# Side-chain replacements in a minibinder against a chalcone isomerase domain

How can one small protein complement a surface that mixes aromatic rings, amides and charges of both signs? Nonpolar groups favor burial, while polar groups give up their water at a cost unless they find new partners. This site on a chalcone isomerase domain-containing protein from Leucothrix makes both demands.

Target sequence: MKYVLTLTSLLFLLVSFNASATTNHLKTVGKAEMRWLLFPLYQVELKTADGRYQQNQYPQTLDILYRRNIDKQDLLTATDNQWQRLGIGMAQRQQWITQLGSIWPSIKRGDKLGFNIAADGSNNFSYNGKNIGGVNDAKFGESFLAIWLSPKTSQPGVRQLLIGLTN

The starting design is a helical minibinder of 66 residues: NEEIENLRDDMNLARILIRDIERMRKEAADGGASEEVQEEIEAILRFLRARFPFLSRKLKEVEAQQ

Folding the sequences together gives this model.
Amino acid sequence: MKYVLTLTSLLFLLVSFNASATTNHLKTVGKAEMRWLLFPLYQVELKTADGRYQQNQYPQTLDILYRRNIDKQDLLTATDNQWQRLGIGMAQRQQWITQLGSIWPSIKRGDKLGFNIAADGSNNFSYNGKNIGGVNDAKFGESFLAIWLSPKTSQPGVRQLLIGLTN
Amino acid sequence: NEEIENLRDDMNLARILIRDIERMRKEAADGGASEEVQEEIEAILRFLRARFPFLSRKLKEVEAQQ
């Protein structure tokens, strides 16, 4: 039996994000799904203290639920590509990518990567609920979130959903 | 250059998906999946693998013009 390959045959059931029990004191601003062609890549959720987004008002948490296995090097490459689009200089990108290389694991499908900027501006990553470190640089947290939240993001539809602009 | 940026993103995403689907193929074979399921996975890989060389040639062409 010959079967026709369609991109729709690769779609898994999309599950709505439930409010996370692990962030009792933060409220969801918005959720989105990142796709390429018809392939789901990850789901992403932005949380803040009052459920509203204002640039540079912390705390902010970005929670990513991955739908794919992703080798660490490919994750670093994707991050560097997006920072380059945002105009971050090569020296700064190299510095941050090197630090992320020592923090990030390779991703297995179903893994969660969380990023938090605390009220004091410090940042931290979590992997499946475990604290894995942050980058001690005052410019890092905003620049990492800018990948999704900048008006210059490569994914303006994802941004609109994340910052709560629905309708 | 936006064209270069788009091609880099697409190549990285294609690489991610090929590797992910190759792992899925191995898991399916190890788990005794039917010939029909394994052939569906192979068809997906053929689609993705056909796309990658095209993107790679295009990126090299655009970069050479820089």

The target offers nonpolar W36, L37, F39 and L41, a loop running from R68 to D71, and a helical stretch from D74 to R85. The binder meets them mainly with helix 1, while helix 2 adds nonpolar contacts. All structures and binding effects described here are computed, and none is an experimental measurement.

Each mutant is made from, and compared with, the best design so far, called the parent. Residues belong to the binder unless identified as the target's.

## A14I + D20E

What follows from enlarging A14 and lengthening the acid at position 20, both in helix 1?

The mutant comes out far behind in the prediction. In the parent, A14 lies against target W36, while D20 forms a salt bridge with target R68 and hydrogen bonds with target N69. The mutant has no reliable bound structure, so crowding by isoleucine and a misplaced carboxylate are only possible explanations.

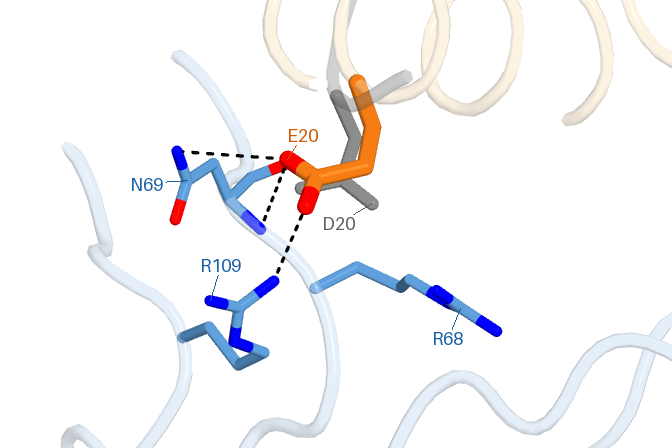
D20E beside target R68, N69 and R109, with the old side chain in gray, the new one in orange and target residues in blue. Throughout, dashed lines are the polar contacts of just the one model drawn; some don't hold up in repeat predictions, and the text doesn't count them.

## D9N + L13F

How does helix 1 fare with an amide at position 9 and an aromatic ring at 13?

This mutant is expected to be a weaker binder. F13 reaches target M34 and L41 as well as target W36, which leucine already touched. N9 only grazes target N81 and Q82, whereas D9 had a hydrogen bond to target Q82 and a salt bridge to target R85. That arginine gains a salt bridge from E2 but loses a backbone hydrogen bond with E5. Broader nonpolar contact does not guarantee a better design.

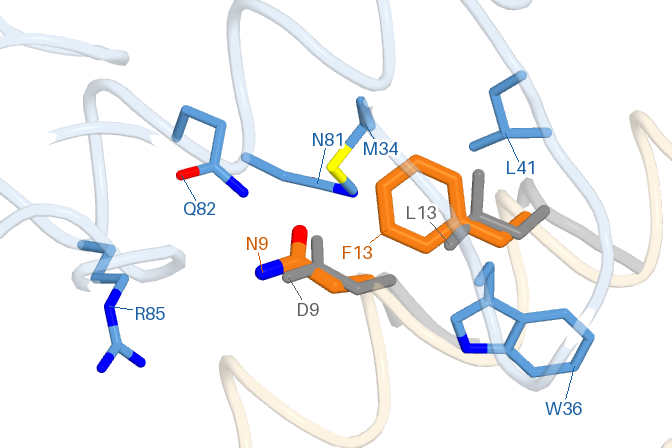
L13F and D9N with target M34, W36, L41, N81, Q82 and R85.

## E5Q + D9N

What if two acids early in helix 1 become their matching amides?

The pair is predicted to be deleterious. Both acids formed salt bridges with target R85. Q5 now rests against target Q84 and R85, N9 makes little contact, and E2 takes up pairing with the arginine. The amides may give up polar interactions without supplying much in return, though their effects cannot be separated.

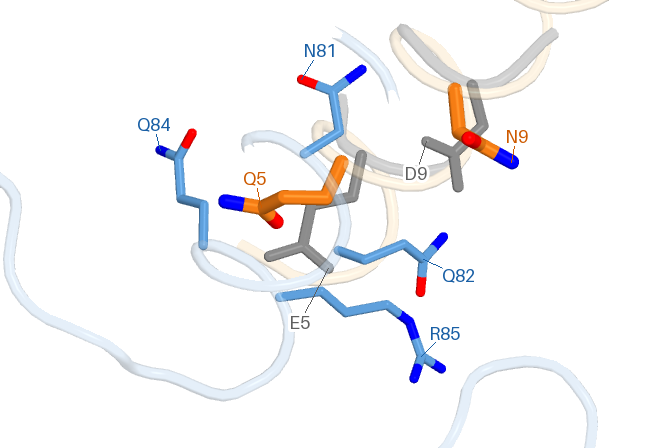
E5Q and D9N with target N81, Q82, Q84 and R85.

## L13V + R19S + D20L + E36R

What happens when helix 1 has a leucine shortened and two charges removed, and helix 2 has a charge reversed?

The result is expected to be a much weaker binder, and it cannot be placed on the target with confidence. In the parent, L13 touches target W36, R19 pairs with target D71 and D74, and D20 pairs with target R68, while E36 has no lasting contact. Serine and leucine cannot form those salt bridges, which plausibly contributes.

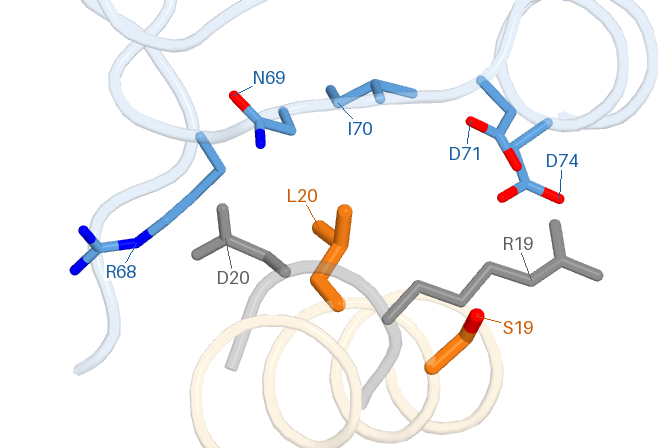
D20L and R19S with target R68, N69, I70, D71 and D74.

## I16R + D20Q

How does helix 1 respond to arginine at 16 and glutamine at 20?

These replacements are predicted to be strongly deleterious, and no dependable complex emerges. The parent's I16 sits against target I70 and D74. Adding a positive charge there while removing the acid that pairs with target R68 could spoil both the nonpolar fit and the charge balance.

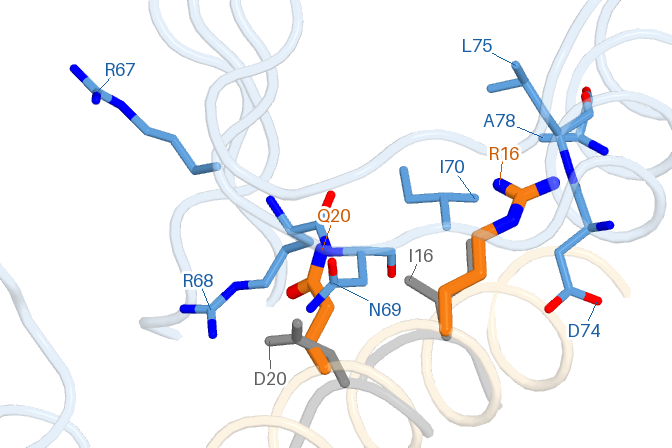
D20Q and I16R, overlaid on the parent's pose, near target R68, N69, I70 and D74.

## R15N + I16Y + L17W + I44L

What comes of an amide and two aromatic rings in helix 1, plus a leucine in helix 2?

In the prediction, this mutant falls far behind, with no well-defined binding position. The parent's R15 only brushes target D74, but I16 meets target I70 and D74, L17 lies among target W36, F39 and R68, and I44 touches target F39. Tyrosine and tryptophan may be too bulky for spaces that aliphatic side chains already occupy.

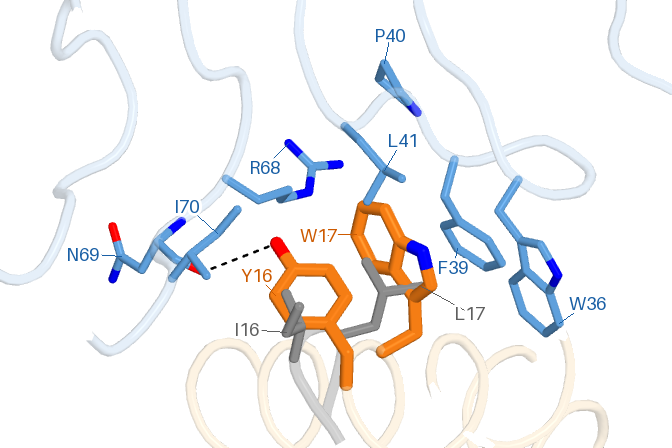
L17W and I16Y with target W36, F39, L41, R68 and I70.

## D10M + L13M

What do methionines do at positions 10 and 13 of helix 1?

A much weaker binder is expected. Both methionines touch target W36, and M13 extends to target L41, but the hydrogen bond from D10 to target W36 disappears. Tryptophan has an NH group as well as a nonpolar face, and a carboxylate accepts its hydrogen bond far better than methionine does. Losing that partner is a reasonable explanation, although M13 may share the blame.

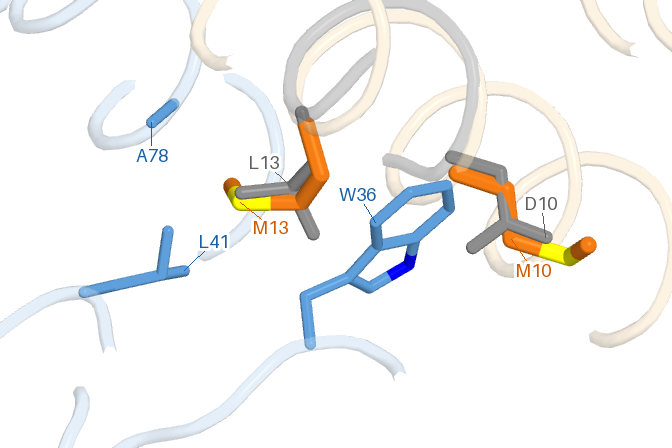
L13M and D10M with target W36, L41 and A78.

## R23K + A43L

What changes with lysine at 23 in helix 1 and leucine at 43 in helix 2?

The pair is predicted to be neutral, and the parent is retained. K23 keeps the arginine's contact with target N69 but loses its salt bridge to target D71. Position 43 makes no persistent target contact in either form. This salt bridge therefore seems to contribute little.

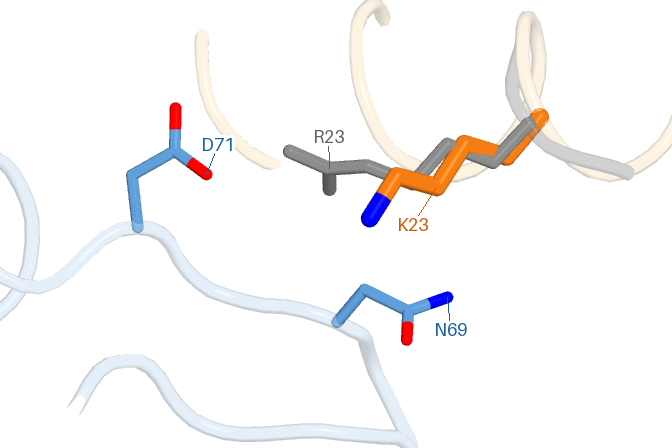
R23K with target N69 and D71.

## D9N + E40M + A43D + F47L

How does D9N in helix 1 fare alongside three replacements in helix 2?

The combination comes out well behind in the prediction. L47 loses the phenylalanine's contact with target L37, N9 again only skims the target helix, and positions 40 and 43 stay out of steady contact. E2 gains a salt bridge to target R85, but E5 and D20 lose hydrogen bonds and R23 loses its salt bridge. The cost may be spread across the interface.

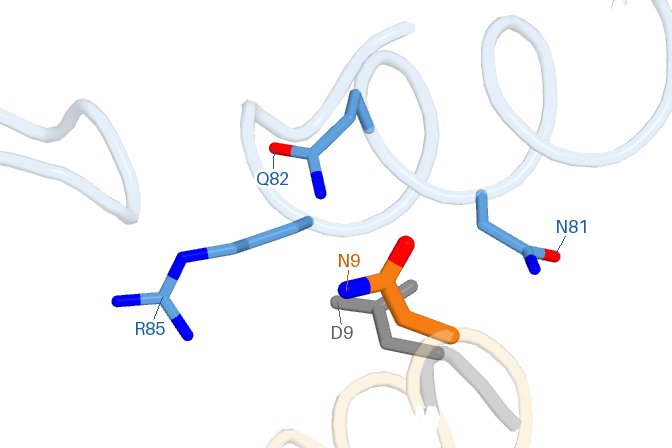
D9N with target N81, Q82 and R85.

## E5K + D20E + F47W + L48R

What if helix 1 has one acid reversed in charge and another lengthened, while helix 2 gains tryptophan and arginine?

This set is predicted to be highly deleterious, leaving the bound arrangement uncertain. Lysine replaces an acid paired with target R85, and glutamate changes the reach toward target R68. F47 and L48 formerly covered target L37 and F39, where extra bulk or a buried charge could be costly. Any of these might contribute.

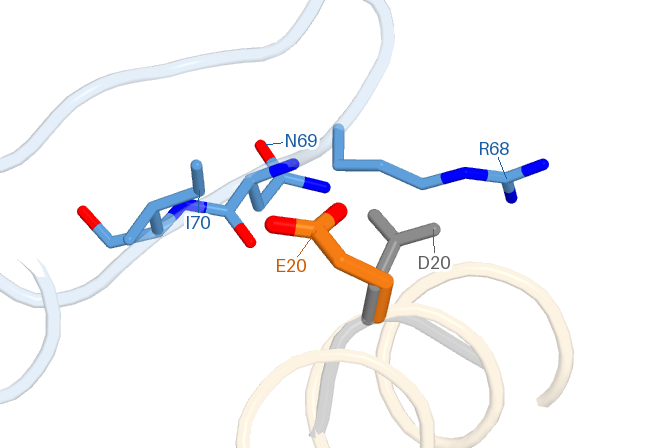
D20E, superimposed on the parent's pose, with target R68, N69 and I70.

## L13N + I21Y

What results from exchanging two aliphatic residues of helix 1 for asparagine and tyrosine?

The mutant comes out ahead in the prediction and becomes the parent, carrying both replacements forward. N13 preserves the contact with target W36 despite being polar. Where I21 scarcely reached target R68, Y21 lies against target F39. Contact between the two aromatic rings could explain the gain, but neither replacement is tested alone.

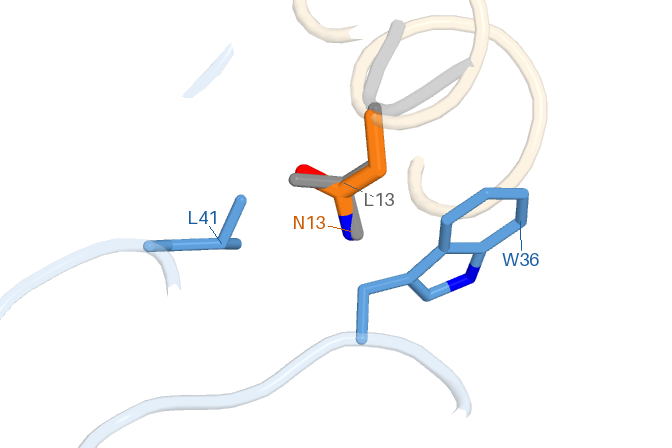
L13N with target W36 and L41.

## E5D + A14E + I16V + R23M

How does helix 1 take shorter side chains at 5 and 16, an acid at 14 and methionine at 23?

This mutant is expected to be a far weaker binder, and its placement is unresolved. Glutamate brings bulk and charge where alanine adjoined target W36, while valine may fill the space beside target I70 less well. The salt bridges from E5 to target R85 and from R23 to target D71 are also at stake, so the cause remains open.

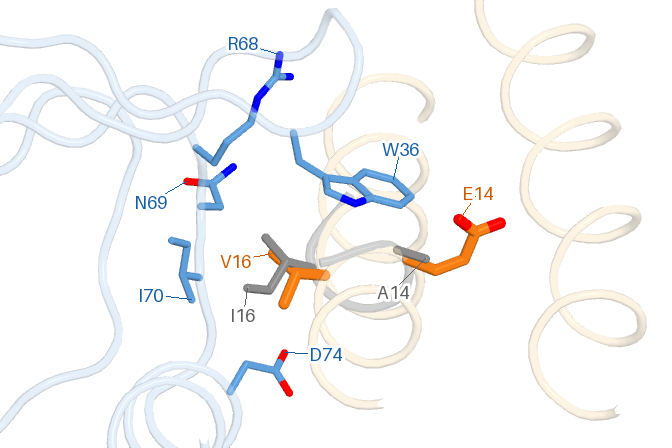
I16V and A14E, laid over the parent's pose, with target W36, R68, N69, I70 and D74.

## E2R + E5D + D9I + M24Q

What happens when three acids early in helix 1 are changed and M24 becomes glutamine?

The set is predicted to be beneficial, and all four replacements enter the parent. I9 rests against target Q82 in place of the aspartate's hydrogen bond. D5 still touches target R85, but the salt bridges from positions 5 and 9 are gone, and R2 even brings a like charge near that arginine. Position 24 remains marginal, now brushing target R68 instead of target R109.

Elsewhere, R8 gains a backbone hydrogen bond with target N81, and Y21 now touches and hydrogen bonds to target R68. D20 loses a hydrogen bond to target N69, and R23 its salt bridge to target D71. Nonpolar contact at position 9 and these adjustments may outweigh the losses, since exposed salt bridges compete with water and often yield little net energy.

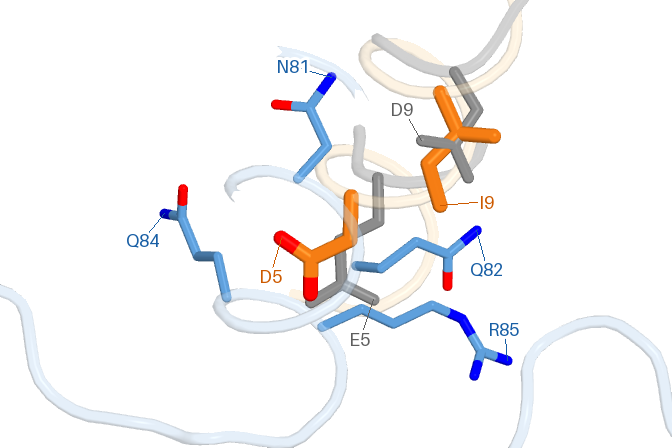
D9I and E5D with target N81, Q82, Q84 and R85.

## N12Y + N13L

What is the effect of tyrosine at 12 and a return to leucine at 13, midway along helix 1?

The prediction puts this mutant behind its parent. N12 touched target T77 and hydrogen bonded to the backbone of target D74. Y12 instead meets target A78 and N81 and hydrogen bonds to target Q82. L13 keeps contact with target W36, while R8 loses its backbone hydrogen bond with target N81. The short amide at 12 may suit the target helix better, though the reversion at 13 could also matter.

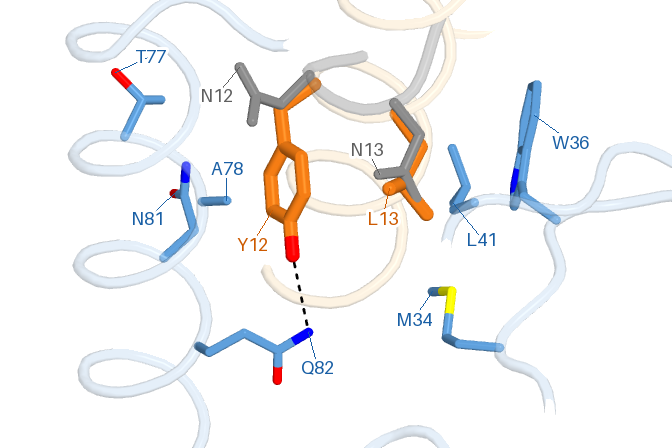
N12Y and N13L with target W36, T77, A78, N81 and Q82.

## D5M + I9V + D20Q + Y21K

How does helix 1 fare with two acids removed, I9 shortened and lysine at 21?

A much weaker binder is expected, and no trustworthy complex is found. In the parent, D5 and I9 touch target R85 and Q82, while D20 and Y21 both engage target R68. Removing the charge at 20 and placing lysine next door could turn attraction into repulsion. The ring that met target F39 is also gone.

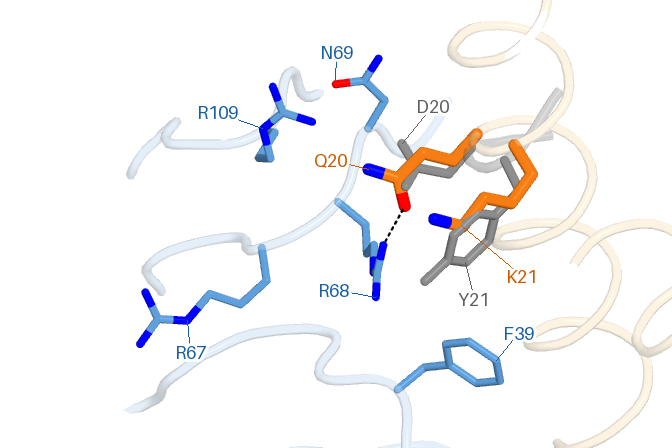
D20Q and Y21K with target F39, R67, R68, N69 and R109.

## R8E + I16L + L17V + L48S

What follows from a charge reversal and two aliphatic swaps in helix 1, with serine in helix 2?

Together they are predicted to be severely deleterious, with no convincing bound structure. In the parent, L17 touches target W36, F39, L41 and R68, L48 also meets target F39, and I16 adjoins target I70. Smaller or differently branched side chains may leave gaps, and valine favors helices less than leucine does. Replacing R8, a partner of target N81, could add to the cost.

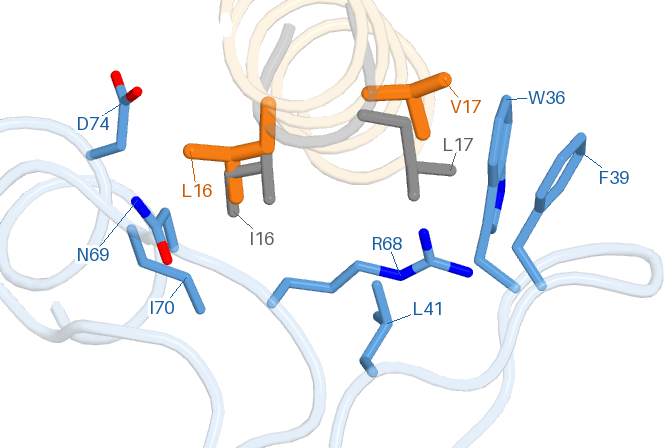
L17V and I16L, overlaid on the parent's pose, with target W36, F39, L41, R68 and I70.

## R15K + G31S

What do lysine at 15 and serine at 31 do in helix 1?

The mutant comes out about level in the prediction, so neither replacement is kept. K15 forms a salt bridge with target D74, which R15 hardly reached, and position 31 has no regular target contact before or after. The added ion pair may offer little because R19 already pairs with that acid.

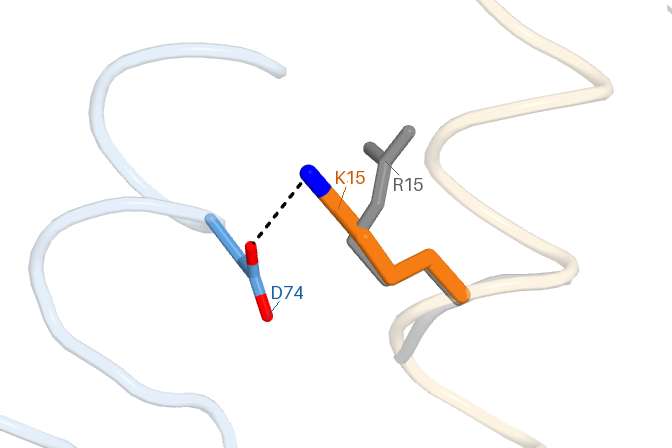
R15K with target D74.

## R23G + V37K

What if position 23 in helix 1 loses its side chain and position 37 in helix 2 gains a charge?

The change is predicted to be neutral, and the parent stands. Glycine gives up the contact with target N69, while neither residue at 37 steadily engages the target. As R23K also suggested, the arginine at 23 appears dispensable.

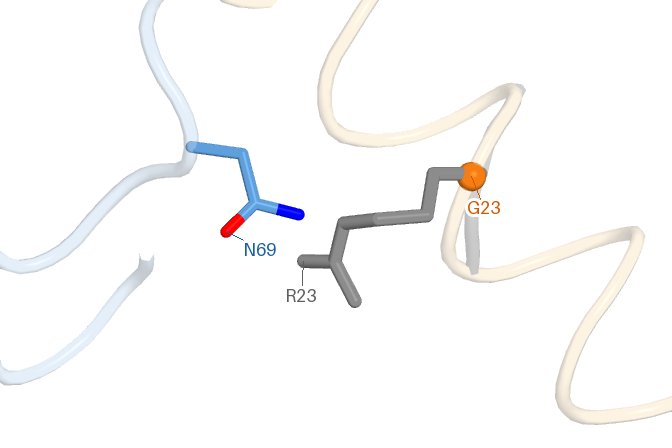
R23G with target N69.

## D5Q + N12M + I16D + F47I

How does the binder respond to glutamine, methionine and aspartate in helix 1, plus isoleucine in helix 2?

It is expected to be a much weaker binder, and its position on the target is uncertain. D16 puts an acid where isoleucine touched target I70 and D74, plausibly causing repulsion and a penalty for shedding water. M12 lacks an amide to offer the backbone of target D74, I47 lacks the ring that covered target L37 and F39, and Q5 removes a charge beside target R85.

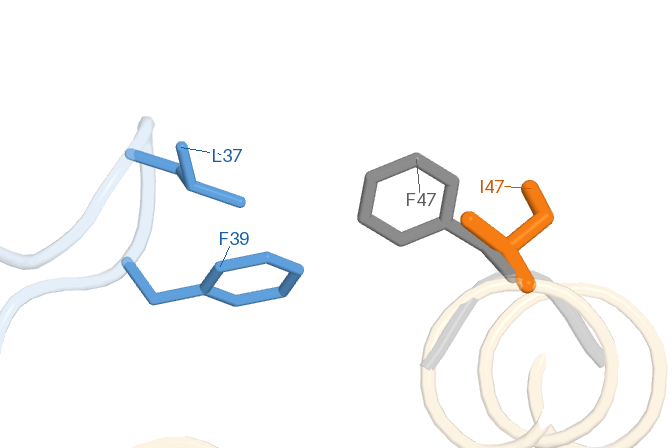
F47I, superimposed on the parent's pose, with target L37 and F39.

## E2R + E5D + D9I + L13N + I21Y + M24Q

These six replacements make up the best design overall, which is expected to be a stronger binder than the starting design and has a confidently predicted interface.

Its sequence is: NREIDNLRIDMNNARILIRDYERQRKEAADGGASEEVQEEIEAILRFLRARFPFLSRKLKEVEAQQ

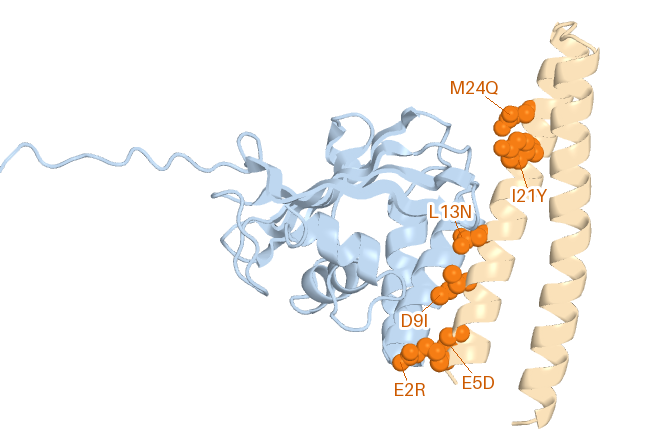
The whole final complex, with the target in pale blue, the binder in pale orange and side chains that differ from the start as orange spheres.

## What this target wants from a binder

The predictions favor a closely fitted nonpolar center: small A14 against target W36, I16 against target I70, and L17 among target W36, F39 and L41. From helix 2, I44, F47 and L48 cover target L37 and F39.

Around that center, they favor well-placed polar groups: D10 for target W36, N12 for the backbone of target D74, R19 for target D71 and D74, and D20 for target R68 and N69. They also favor tyrosine at 21, beside target F39 and R68, and isoleucine at 9, against target Q82. Each arrives with other replacements, so these preferences are inferred from combinations.

The predictions argue against changing A14, I16, L17 or D20, since every mutant that does so falls far behind, always with other replacements present. Position 23 is tolerant, and salt bridges to target R85 are not required. Extra ion pairs or larger nonpolar side chains bring no automatic predicted gain, and their fit to the surrounding target residues appears to matter more.